# Substitutions in an antibody Fv against a RelE/ParE family toxin

The target was a RelE/ParE family toxin from a type II toxin-antitoxin system of Comamonadaceae. The binding site spanned its N-terminal loop and strand, the faces of adjacent helices, and a nearby turn.

Target sequence: MTGPRKVVILQSAKSDYRRIKNDVTQKFGAETWLEINQEWKVKLNKLAVNPELGSNISELDGTGWTGFKRYQHKNAYVVYLSTDALLTVYMFIPSMRDFRRHLMDRLLAA

Starting Fv: VH: EVQLVESGGGLVQPGGSLRLSCAASGFDSDEPNVHWVRQAPGKGLEWVASIRDFMGFTYYADSVKGRFTISADTSKNTAYLQMNSLRAEDTAVYYCARNRGPGLFFFAYWGQGTLVTVSS VL: DIQMTQSPSSLSASVGDRVTITCRASQSISGSLAWYQQKPGKAPKLLIYSASNLQSGVPSRFSGSRSGTDFTLTISSLQPEDFATYYCQQTFRYPYTFGQGTKVEIK

HC and LC denote the Fv's heavy and light chains, each numbered sequentially, and residues without either label belong to the target. All structures and binding effects were computed rather than measured. Each trial was compared with the template, the best design up to that point.

## CDR-H2 and CDR-L3 along the N-terminal strand

Following HC R52I in trial 1, the Fv was predicted to bind more strongly. HC Arg52 had hydrogen-bonded to the Val7 backbone, whereas isoleucine only grazed that residue. However, neighbouring HC Asp53 now rested against Ile9 and hydrogen-bonded to its backbone. Removing a long, charged side chain may have let the loop settle against the strand. The substitution entered the template.

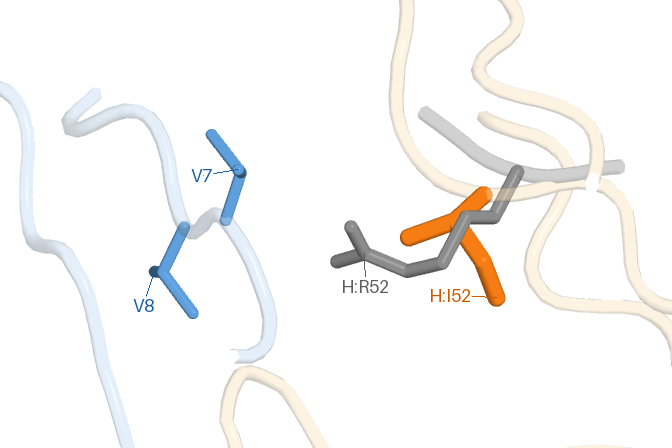
HC R52I beside Val7 and Val8, with the old side chain in gray, the new one in orange and target residues in blue. Here and below, any dashes link polar atoms that lie close in one sampled model; a bond that most other predictions lack is treated as absent in the text.

Trial 2 indicated that, were the Fv to take on LC T91Y, predicted binding would be essentially unchanged. Both residues hydrogen-bonded to Lys6 through their backbone, which requires no particular side chain. HC Phe105 gained contact with Val8 and LC Tyr94 with Lys6, but the HC Asp53 bond to Ile9 disappeared, perhaps cancelling the benefit. The template was unchanged.

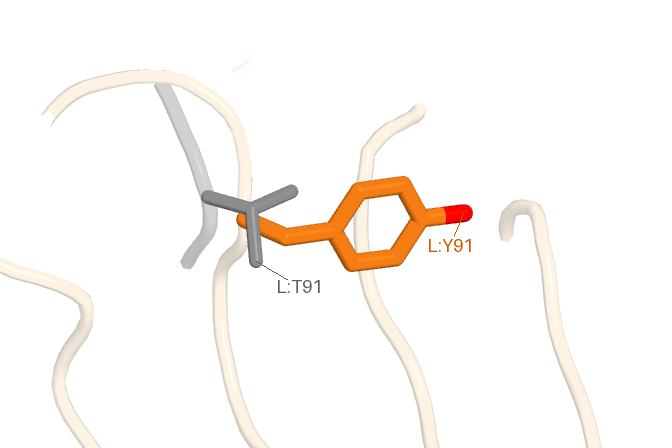
LC T91Y, with no target residue near enough to be drawn.

With HC F54K in trial 3, predicted binding fell sharply. The phenyl ring had lain against Ile9, Lys14 and Tyr17, and with lysine the complex could not be modelled reliably. The substitution probably sacrificed hydrophobic packing while placing a positive charge beside Lys14, and it was discarded.

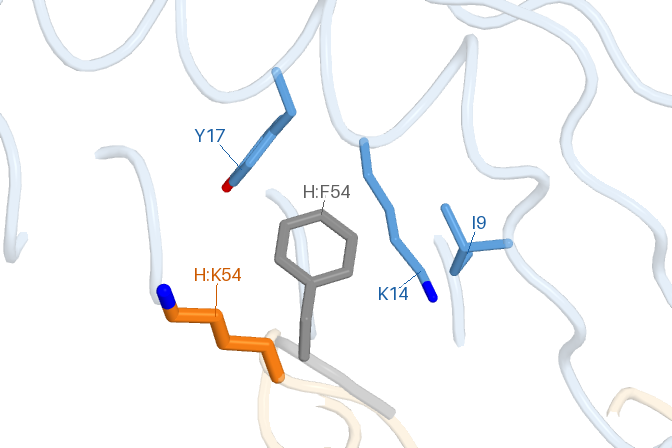
HC F54K with Ile9, Lys14 and Tyr17.

As far as predicted binding went, LC R93G in trial 4 was severely detrimental. The arginine had stretched along Gly3, Pro4 and Arg5 and hydrogen-bonded to the backbones of Gly3 and Asp84. The glycine variant found no dependable binding mode, suggesting that these interactions outweighed any repulsion from Arg5. Arginine was retained.

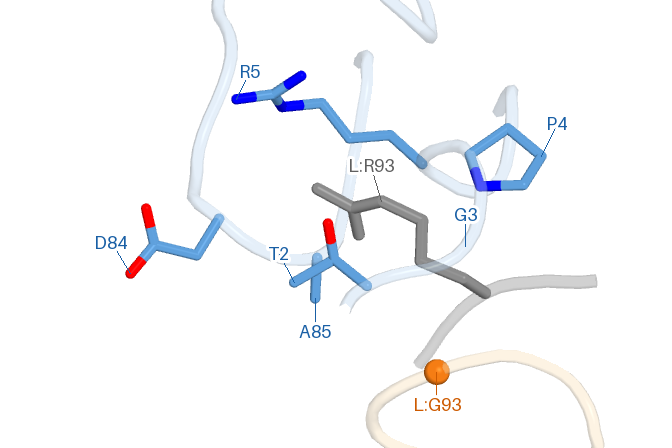
LC R93G with the Thr2 to Arg5 segment, Asp84 and Ala85.

## The hydrophobic patch and its rim

Carrying HC M55Y+G103M+F105Q in trial 5, the modelled complex appeared far less stable than the template. HC Met55 had nestled among Ile9, Tyr17, Trp40, Lys41 and Leu44, HC Gly103 had skimmed Val8 and Leu86, and HC Phe105 had leaned on Lys6. The variant's placement was too uncertain to assign new contacts. Crowding by the larger residues or loss of the phenyl ring could have been responsible, and the set was dropped.

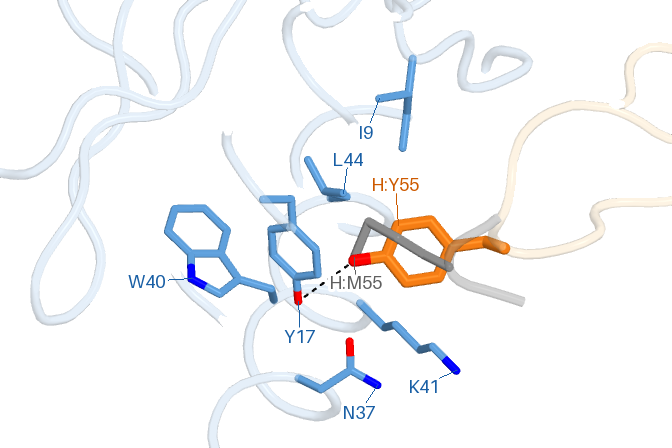
HC M55Y with Ile9, Tyr17, Trp40, Lys41 and Leu44.

Following HC Y59F in trial 6, the Fv was expected to bind more weakly. The tyrosine had both touched and hydrogen-bonded to Asn45, whereas phenylalanine lay against Pro4 instead. Since only the hydroxyl was removed, its bond to the Asn45 amide was the likely reason to prefer tyrosine, which was kept.

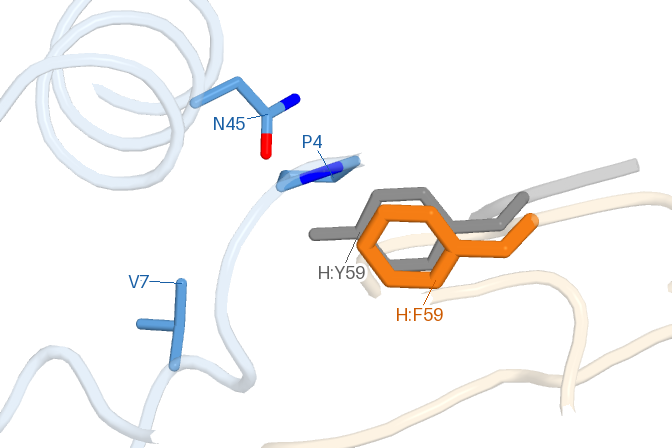
HC Y59F with Pro4, Val7 and Asn45.

In trial 7, adopting HC E31D+G103A together with LC Y96W improved predicted binding. The shorter HC Asp31 preserved the salt bridge to Lys14, and LC Trp96 packed against Lys6 as the tyrosine had. The methyl group of HC Ala103 turned a marginal contact with Val8 into proper packing. HC Phe105 also reached Val8, and LC Tyr94 reached Lys6. Fuller coverage of the strand plausibly helped, although no single substitution could be credited. All were carried forward.

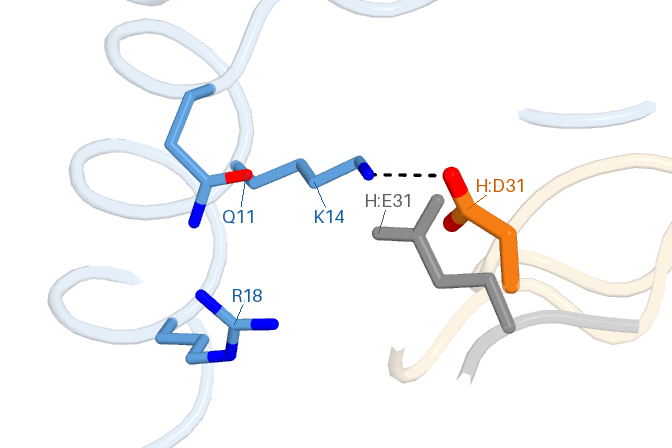
HC E31D with Gln11, Lys14 and Arg18.

With HC F57L in trial 8, predicted binding rose. Leucine kept the contacts with Val7 and Lys41 but gave up those with Leu44 and Asn45, while LC Tyr94 gained a backbone-to-backbone hydrogen bond with Pro4. The smaller side chain may have allowed better seating elsewhere, despite touching less of the target itself. It joined the template.

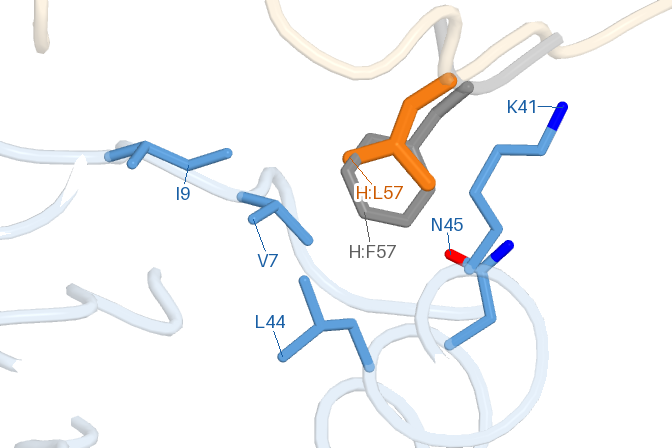
HC F57L with Val7, Lys41, Leu44 and Asn45.

For predicted binding, HC M55I in trial 9 was neutral. Isoleucine retained Ile9, Tyr17 and the backbone hydrogen bond to Asn37, but touched Lys41 in place of Trp40 and Leu44. HC Phe54 lost contact with Arg18, as did LC Arg93 with Pro4. The patch evidently tolerated a shorter, branched aliphatic residue, but methionine remained in the template.

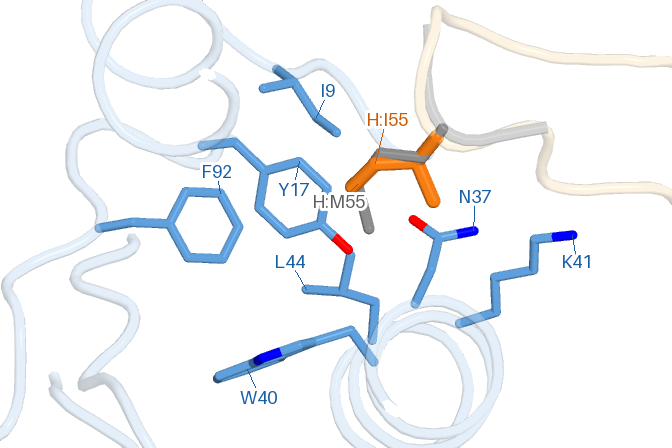
HC M55I with Ile9, Tyr17, Asn37, Trp40, Lys41 and Leu44.

## Central contacts and the surrounding loops

Carrying HC N33D+M55I+P102V in trial 10, the modelled complex appeared less stable than the template. HC Ile55 behaved as before, HC position 33 made no consistent contact with either residue, and HC Val102 brushed Val8 as lightly as proline had. HC Phe54, however, slipped off Ile9. Because HC M55I alone had been neutral, the added charge or the loss of proline's rigidity may have disturbed the loops. The set was not adopted.

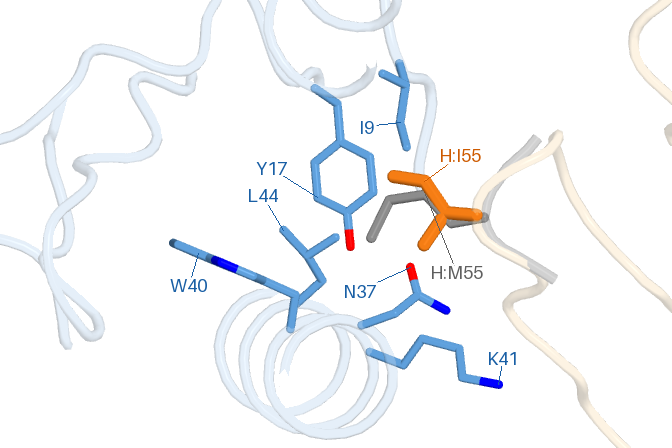
HC M55I with Ile9, Tyr17 and the helix segment from Asn37 to Leu44.

Following HC D28N with LC N53S+T91Y in trial 11, the Fv was predicted to bind much more weakly. HC position 28 and LC position 53 had no lasting target contact before or after, and LC Tyr91 kept the backbone bond to Lys6. LC Arg93 lost its packing against Pro4, but that hardly explained so large a decline. The template stood.

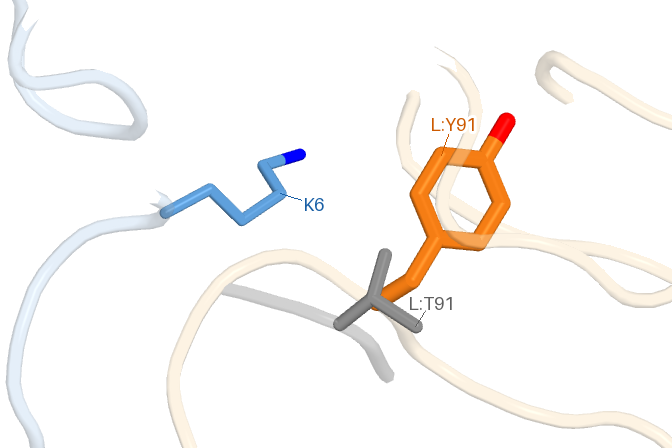
LC T91Y with Lys6.

Trial 12 indicated that, were the Fv to take on HC F54V, predicted binding would weaken. Valine still met Lys14 and Arg18 but no longer reached Ile9 or Tyr17. Together with the lysine variant, this suggested that the position needed a large hydrophobic surface. Phenylalanine was retained.

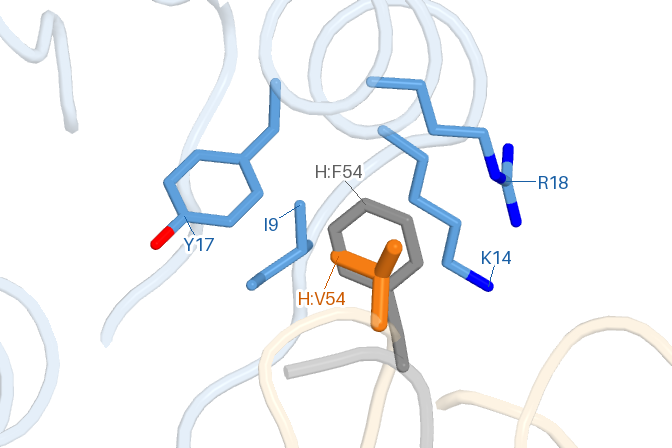
HC F54V with Ile9, Lys14, Tyr17 and Arg18.

With HC M55I+R100G and LC S32D in trial 13, predicted binding stayed level. LC Asp32 formed a salt bridge with Lys6, where serine had only grazed Lys6 and Ala85. HC Ile55 repeated its earlier contacts, HC position 100 remained without a steady partner, and LC Arg93 again left Pro4. The salt bridge may have been offset by the cost of desolvating its charges or by the accompanying substitutions. None was carried forward.

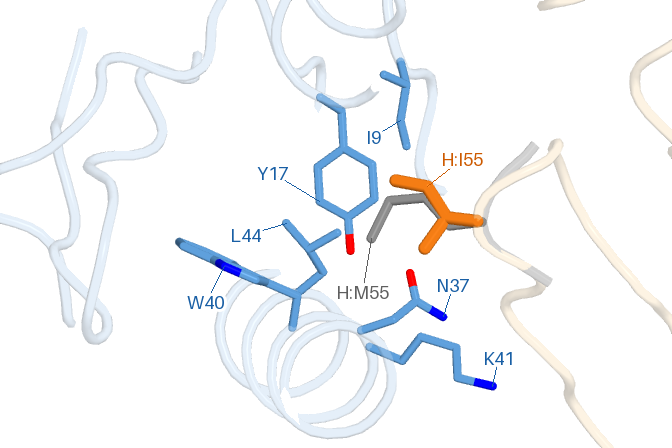
HC M55I among Ile9, Tyr17, Asn37, Trp40, Lys41 and Leu44.

For predicted binding, LC T91Y alone in trial 14 was detrimental. The backbone bond to Lys6 survived, but LC Arg93 no longer packed against Gly3 or Pro4. The same substitution had been neutral in trial 2, so the template, which now included LC Trp96, may have had less room for another ring. Threonine was kept.

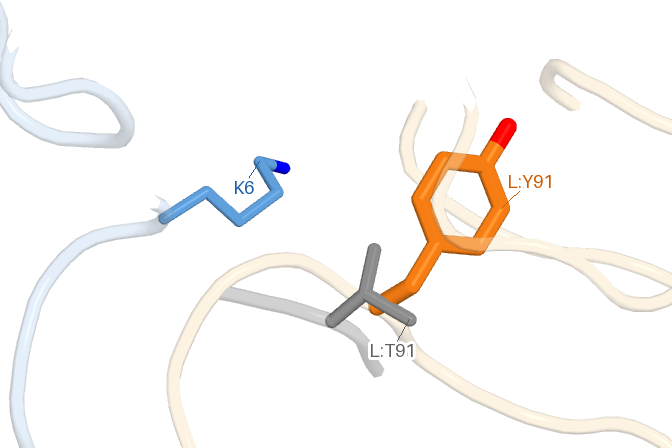
LC T91Y beside Lys6.

Carrying HC I52M+L57F+Y59K in trial 15, the modelled complex appeared far less stable than the template. HC Met52 lost the slight contact with Val7, and HC Phe57 regained Leu44 and Asn45. HC Lys59 scarcely reached Pro4 and Asn45 and lacked the tyrosine's hydrogen bond. Although HC Asp30 gained a salt bridge with Arg18, LC Arg93 lost its packing on Pro4 and Arg5, and LC Tyr94 its backbone bond to Pro4. The decline was consistent with trials 6 and 8 but could not be apportioned, and the set was discarded.

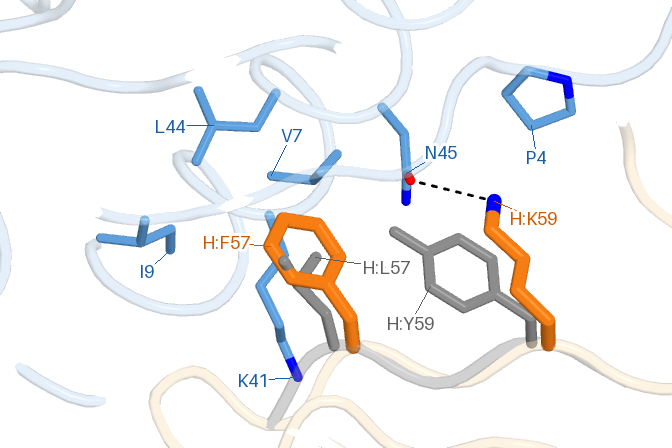
HC L57F+Y59K with Pro4, Val7, Lys41, Leu44 and Asn45.

## The interface as a whole

The best design came from trial 8 and carried HC E31D+R52I+F57L+G103A and LC Y96W. It had a confidently modelled interface and was predicted to bind far better than the starting Fv.

Final sequence: VH: EVQLVESGGGLVQPGGSLRLSCAASGFDSDDPNVHWVRQAPGKGLEWVASIIDFMGLTYYADSVKGRFTISADTSKNTAYLQMNSLRAEDTAVYYCARNRGPALFFFAYWGQGTLVTVSS VL: DIQMTQSPSSLSASVGDRVTITCRASQSISGSLAWYQQKPGKAPKLLIYSASNLQSGVPSRFSGSRSGTDFTLTISSLQPEDFATYYCQQTFRYPWTFGQGTKVEIK

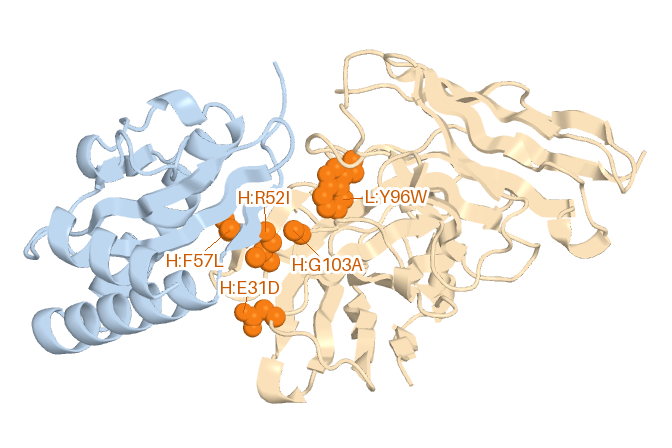
The final complex, with the target in pale blue, the Fv in pale orange and side chains that differ from the start as orange spheres.

On the helical side of this target, the predictions favored a large aromatic residue at HC 54 against Ile9 and Tyr17, methionine or isoleucine at HC 55, and tyrosine at HC 59 to hydrogen-bond with Asn45. Near Val7, they preferred isoleucine to arginine at HC 52 and leucine to phenylalanine at HC 57. An acidic residue at HC 31 paired with Lys14.

At the N-terminus, they favored arginine at LC 93, supported by backbone hydrogen bonds from LC Thr91 and LC Tyr94. The best design also covered Lys6 and Val8 with LC Trp96, HC Phe105 and HC Ala103, though their separate contributions were unresolved.

The predictions argued against a small or positively charged residue at HC 54, removing the hydroxyl at HC 59 or the side chain at LC 93, and placing tyrosine at LC 91 in the improved template. Variants that added a salt bridge at the rim brought no net predicted gain.